The target is a nucleotidyltransferase, or possibly one domain of it: MKRSFEDYLNDIMEAITAIEAFTMGMTKENFISDLKTVYATRKALEIIGEAAKKIPASFKNKHKEVPWKEIAGMRDVLVHEYFGVDLDVVWKTVQQDIPVLKSLFLRLLNNFKAE

The starting binder is a nanobody (VHH): EVQLVESGGGLVQPGGSLRLSCAASGFEFSSYFMSWVRQAPGKGLEWIGRILGYTLKNYNPSLKSLVTISRDNSKNTLYLQMNSLRAEDTATYYCARSLLAPETDAEEILYALEYWGQGTTVTVSS

Computed backbone of the complex, before any changes:
């Protein structure tokens, strides 16, 4: 069975929710010293970017309130792992970008299901 | 009401650096793309870049080596750092709030900007 674009939207929300759970109650110092959490968080961020790329342009054009290009580009920040991953960047992404994305995708999913 | 106030412009020598600020009020700042746009004397508008969060930003490719956009959501302030300034960077610099758009084409982004500041003027001259 092939995946629908709705499945990719749900993947994004699941990844956002997972990142929140993984990092709940942590300080930056706790986060950067917890390799399991760092790895899981990086993977979840990759899933968000990959799923966003697979959503059709026709859907994206109907939902201009979501920064689709910038979300897909978020993964590219994480690809710098050949020169080491800047854990400060990962932490700031979690703290500053994830809450905004959560709000946007919650509104998107609520509106989509109501249609 | 939405208000955007730019500051930090002035006279700077070639090769110099300058940091512009944009104070925002009247809306939930953290929820919007903010853009920097400039207009050189006698020229059209040139989109510089936009930012929504820490890594959710994009730049005009012709300018991305010269500028850095950042924001501080706790202060409702948008910033533009410019380095290695040249005479051709002389312009009025505007901050603007975007309607969100799916493309980063500079012309399409400019048409998505609904609220603009009054601008701050940067003059690069020896």

The site in question is a target loop, K64 to P67, and the helical surface beside it, which mixes nonpolar residues (I71, M74, V89, V100, L101) with polar and charged ones (K69, E70, K92, Q96, D97). Numbering is sequential along each chain, not by an antibody scheme. All structures and binding changes here are computed predictions, not measurements. Each mutant is built on, and compared with, the best so far, which I call the working design.

The first mutant carries R50K and L56R in the binder's CDR2. The starting design cannot be placed reliably on the target, so neither old residue has contacts to report. Predicted binding is reduced, and the placement stays uncertain. Putting a charge where a leucine was might be the cost, but the two swaps cannot be separated.

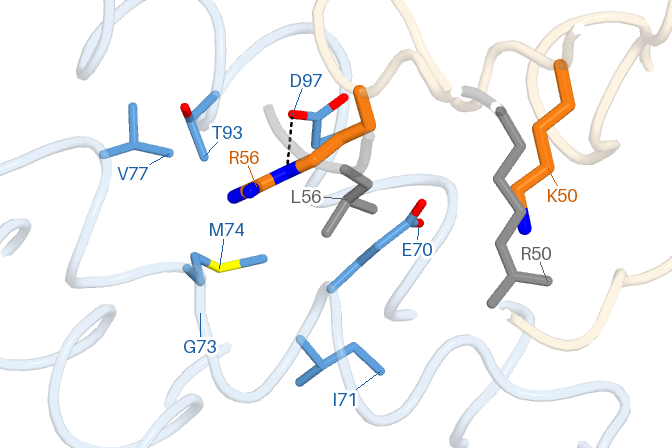
R50K and L56R near target E70, I71, M74 and D97, with old side chains gray, new ones orange and target residues blue. The close-ups each come from a single predicted structure, whose polar contacts are dashed; the discussion ignores those that don't recur across predictions.

R50Y with L56Q changes the same two residues, whose partners are unknown. This is a poorer predicted binder, also without a dependable pose. Both mutants give up the arginine and the leucine, which suggests that at least one is worth keeping.

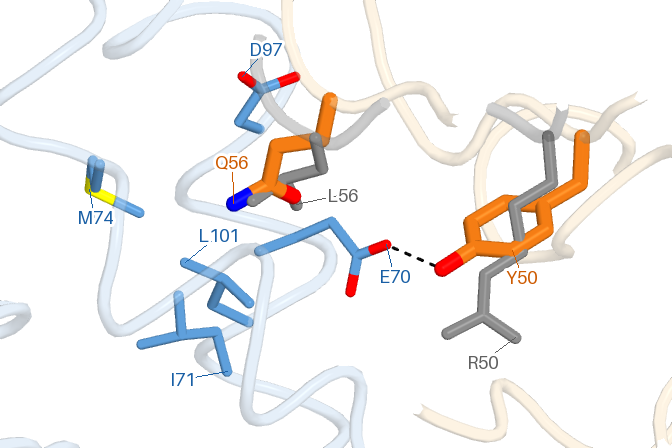
R50Y and L56Q with target E70, I71, M74, D97 and L101.

Next, Y54Q in CDR2 and L100H in CDR3 replace an aromatic and an aliphatic residue, neither with assignable contacts. The pair is expected to hurt. No clear binding mode emerges, so blaming the loss of nonpolar surface is only a guess.

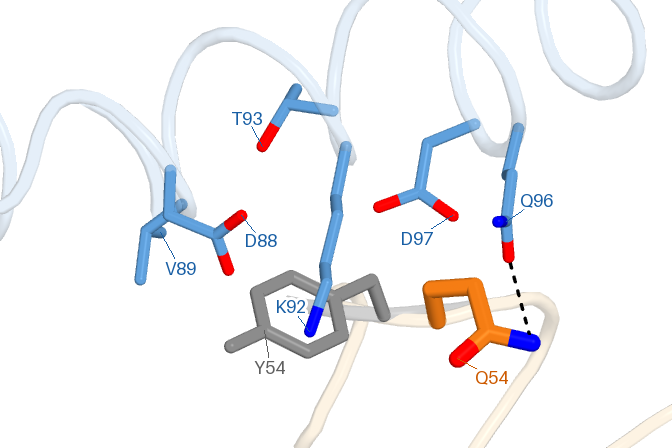
Y54Q with target V89, K92, Q96 and D97.

Y54W alone enlarges the ring at that unplaced tyrosine. Predicted binding drops and the pose remains unresolved. A bigger aromatic is apparently not what this design lacks.

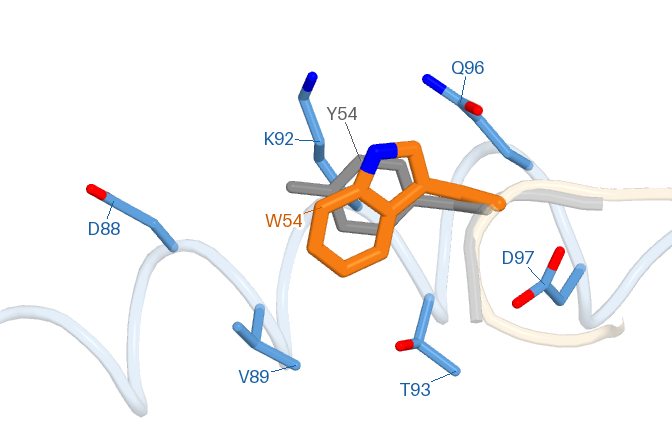
Y54W beside target V89, K92, Q96 and D97.

Y54E with P102T puts an acid in CDR2 and removes a proline from CDR3, again with no earlier contacts to go on. The result is a poorer predicted binder. Either the charge or a looser loop could be responsible, but the modelled complex is too uncertain to tell.

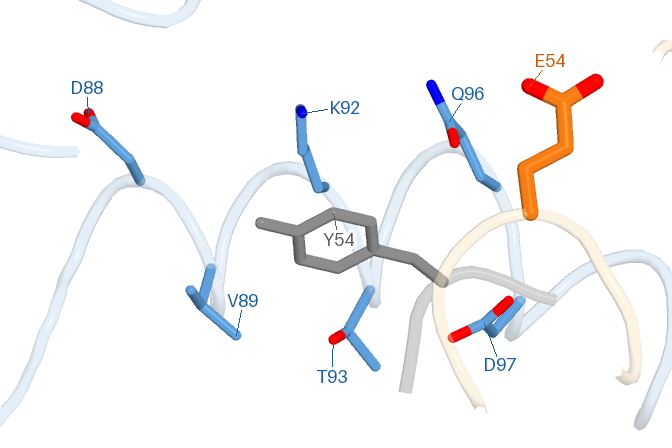
Y54E near target D88, K92, Q96 and D97.

Y54V with E103T trades the tyrosine for a small branched residue and removes a CDR3 charge, both at positions without known partners. Predicted binding is reduced. There is no trustworthy interface to explain why, and the starting sequence remains the working design.

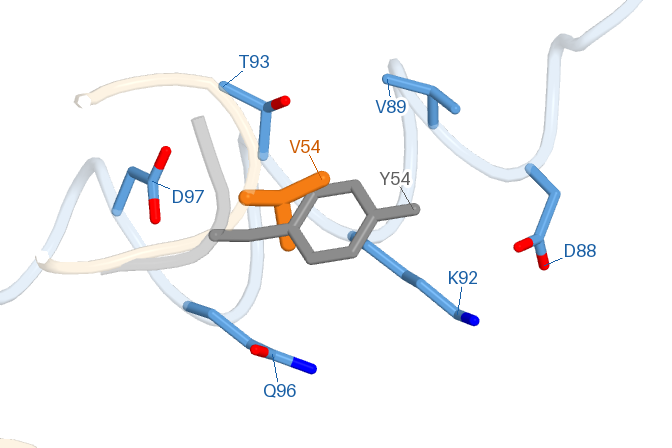
Y54V with target V89, K92, T93 and Q96.

Y54F with N58K removes the tyrosine's hydroxyl and replaces an equally unplaced CDR2 asparagine with lysine. This is a far better predicted binder, and it becomes the working design. The nanobody now has a defined pose: its F54 lies against target V89, K92 and Q96, with a backbone hydrogen bond to target D97, while its K58 only grazes target E70. Plausibly, a plain phenyl ring suits a patch made of valine and the carbon stems of lysine and glutamine. The new lysine may also complement the nearby acid, so neither swap gets sole credit.

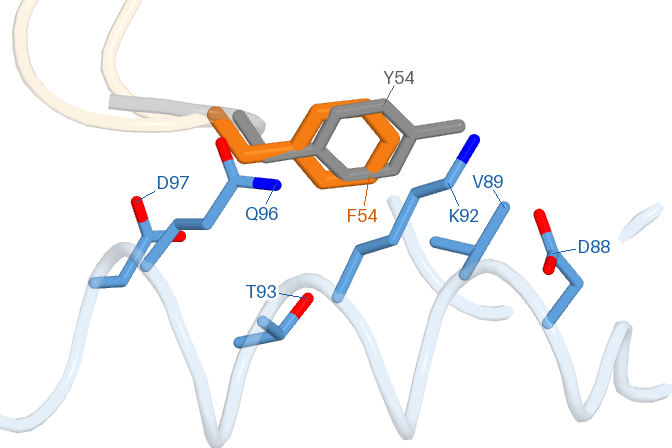
Y54F among target V89, K92, Q96 and D97.

T55V changes the neighbouring CDR2 threonine, which rests on target V77 and hydrogen bonds to target D97 through both backbone and side chain. Predicted binding is improved, and the swap is kept. V55 loses the side-chain bond but retains the backbone one and touches target M74 as well as V77. Binder L56 also gains a backbone hydrogen bond to D97. Valine is nearly threonine's shape, so the likely gain is better nonpolar packing, with the backbone taking over the hydroxyl's job.

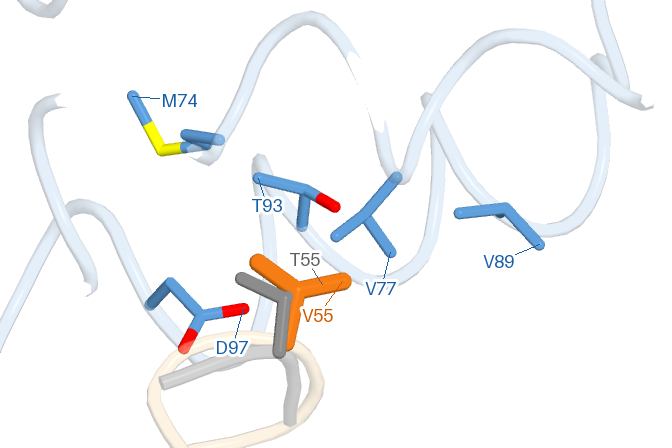
T55V with target M74, V77 and D97.

K57I and P102G alter two binder residues at the fringe: K57 just brushes target E70, and P102 just brushes target K64. Predicted binding falls sharply, and the mutant can no longer be placed with confidence. Such light contacts do not explain the loss. Glycine may loosen CDR3, or isoleucine may disturb CDR2.

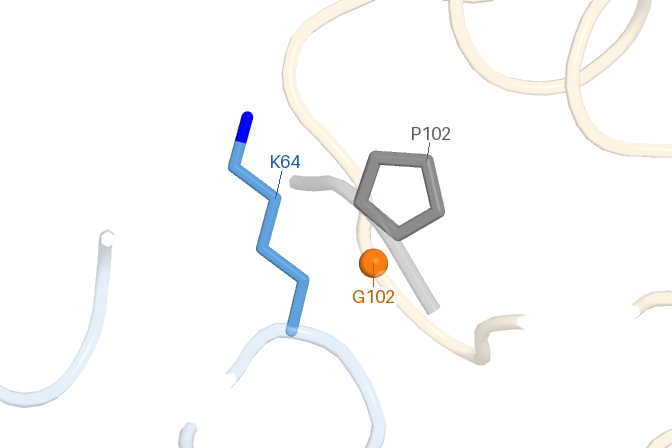
P102G near target K64, with the mutant overlaid on the working design's pose.

Another mutant pairs P102G with A101R. Binder A101 sits against target P67 and makes a backbone-to-backbone hydrogen bond with target K64, the residue P102 skims. This is a much poorer predicted binder, with no settled pose. Arginine may be too bulky where the backbones meet, though the glycine, common to both mutants that lose the pose, is also a suspect.

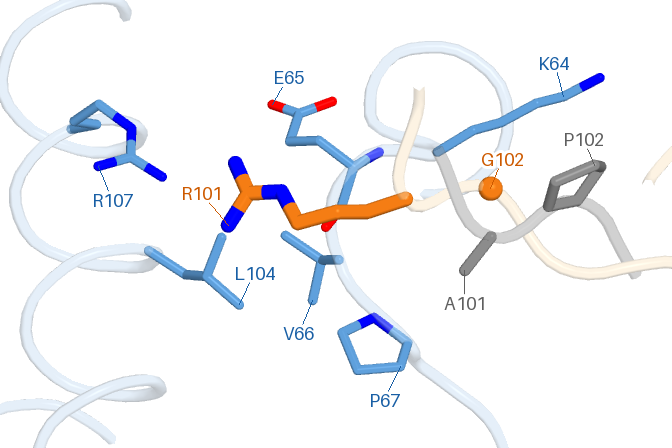
A101R and P102G overlaid on the working design's pose, beside target K64, E65, V66 and P67.

K57I now comes alone, replacing the lysine that lightly touches target E70. Predicted binding is greatly reduced. I57 still grazes E70, but binder L56 loses its backbone bond to target D97, and binder L100 comes away from target K64. The effect looks indirect: a β-branched residue may shift CDR2, or the lost charge may matter near this acidic surface. K57I is therefore damaging by itself, while P102G's own effect remains unknown.

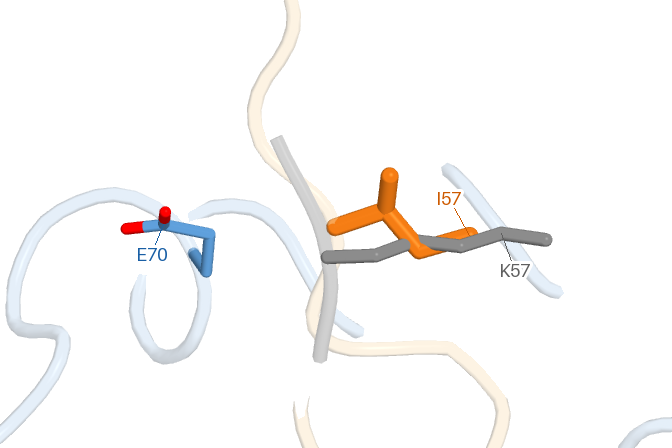
K57I next to target E70.

T104D and E114D change two CDR3 residues that make no consistent contact with the target. The pair is expected to help, and both swaps join the working design. D104 forms a salt bridge with target K69, and binder F33 in CDR1 picks up contact with target E65. D114 still has no steady partner, so the new charge pair is the likelier cause, although T104D is not tested alone.

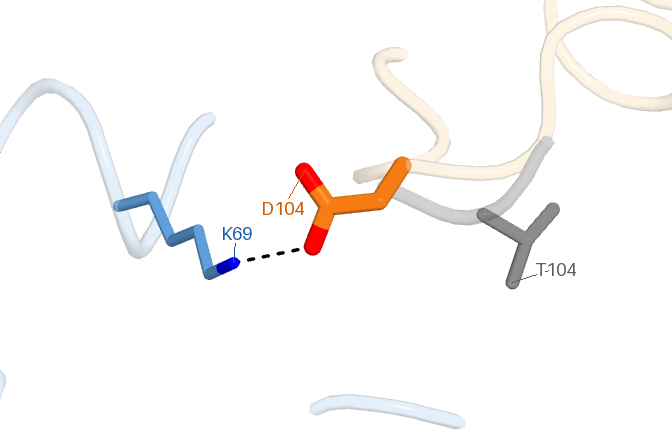
T104D with target K69.

D104W replaces that aspartate, the partner of target K69, with a large aromatic. The mutant is a poorer predicted binder. W104 makes only glancing contact with target N61 and K69, which apparently cannot make up for the salt bridge. That supports keeping an acid here.

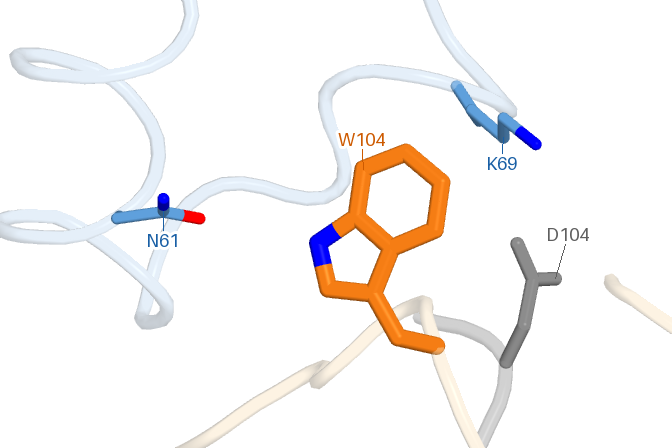
D104W with target N61 and K69.

F54D puts an acid in place of the ring that covers target V89, K92 and Q96. This swap is expected to hurt badly. D54 keeps the K92 and Q96 contacts and the backbone bond to target D97, but loses V89, while binder L52 loses target P67. Its carboxylate also sits close to that of D97, so repulsion probably adds to the lost packing.

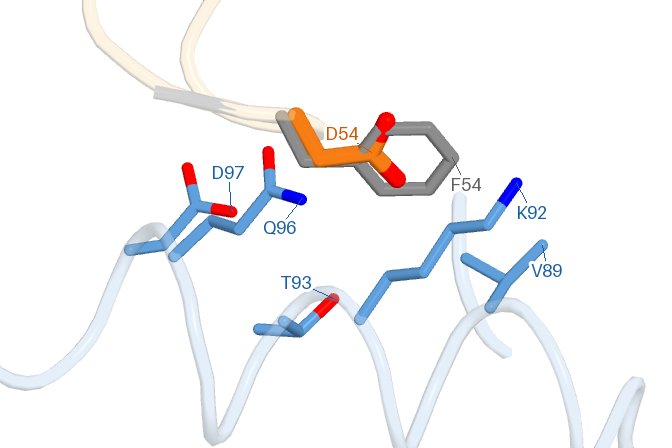
F54D with target V89, K92, Q96 and D97.

F54L replaces the same ring, on the same patch, with a smaller nonpolar side chain. Predicted binding is reduced, though less than with aspartate. L54 holds on to target K92, Q96 and the D97 backbone bond but misses V89. Binder L52 again leaves target P67, and a new contact between binder E108 and target K64 does not compensate. Being nonpolar seems insufficient without the ring's reach and shape.

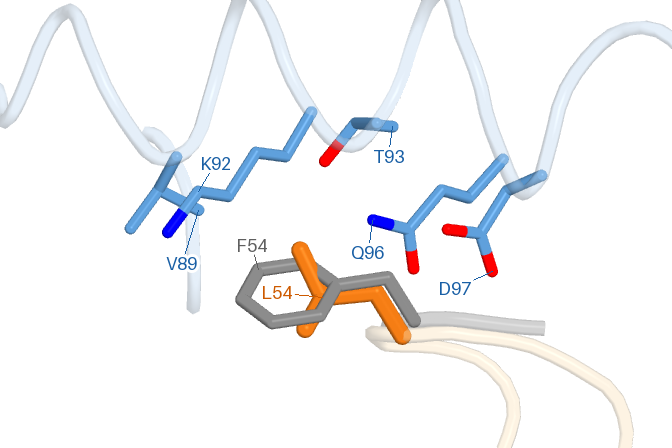
F54L beside target V89, K92, Q96 and D97.

F54W with D104Q changes both the ring on the target's V89 patch and the acid paired with target K69. The outcome is a far poorer predicted binder. W54 keeps target K92, Q96 and the D97 backbone bond but not V89, and Q104 finds no lasting partner. Binder F33 also loses target E65, and binder L52 loses target P67. Both swaps may contribute, since tryptophan at 54 and removal of the acid at 104 each hurt in earlier single mutants.

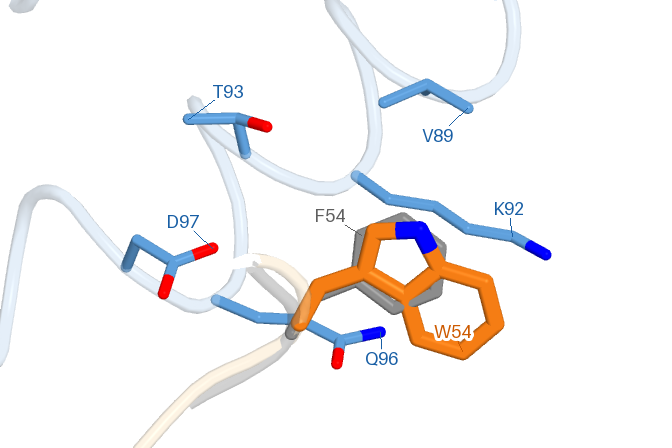
F54W near target V89, K92, Q96 and D97.

The best design overall carries Y54F, T55V, N58K, T104D and E114D. It is a far better predicted binder than the start and has a confidently modelled interface.

Its sequence is: EVQLVESGGGLVQPGGSLRLSCAASGFEFSSYFMSWVRQAPGKGLEWIGRILGFVLKKYNPSLKSLVTISRDNSKNTLYLQMNSLRAEDTATYYCARSLLAPEDDAEEILYALDYWGQGTTVTVSS

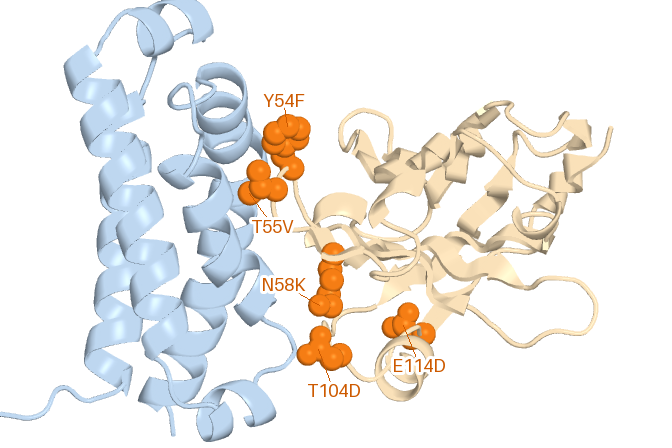
The whole final complex, with the target pale blue, the binder pale orange and side chains that differ from the start as orange spheres.

Against this target, the predictions favor a nonpolar CDR2 stretch at binder positions 54 to 56, with all three residues hydrogen bonding through their backbone to target D97. Phenylalanine is preferred at 54, where it reaches target V89, and valine at 55, against target M74. Binder L56 lies on target E70, I71, D97 and L101. Around this core, binder L52 covers target P67 and V100, binder F33 meets target E65 and P67, and target E70 takes a salt bridge from binder R50 and packing from binder K58. These supporting roles, like that of L56, come from the modelled structure rather than from single swaps.

In CDR3, the predictions favor a close fit to the target's K64 to P67 loop, supplied by binder L100 and a small A101, along with acids facing the target's lysines. Binder D104 pairs with target K69, binder E103 rests against the same lysine, and binder E108 pairs with target K64.

The predictions argue against an acid, a smaller side chain or tryptophan at binder position 54, against isoleucine in place of K57 despite that lysine's slight contact, and against giving up the acid at 104. Binder R50, L56, L100, A101, P102 and E103 are changed only in double mutants, but every one of those has reduced predicted binding, so keeping them is the cautious choice.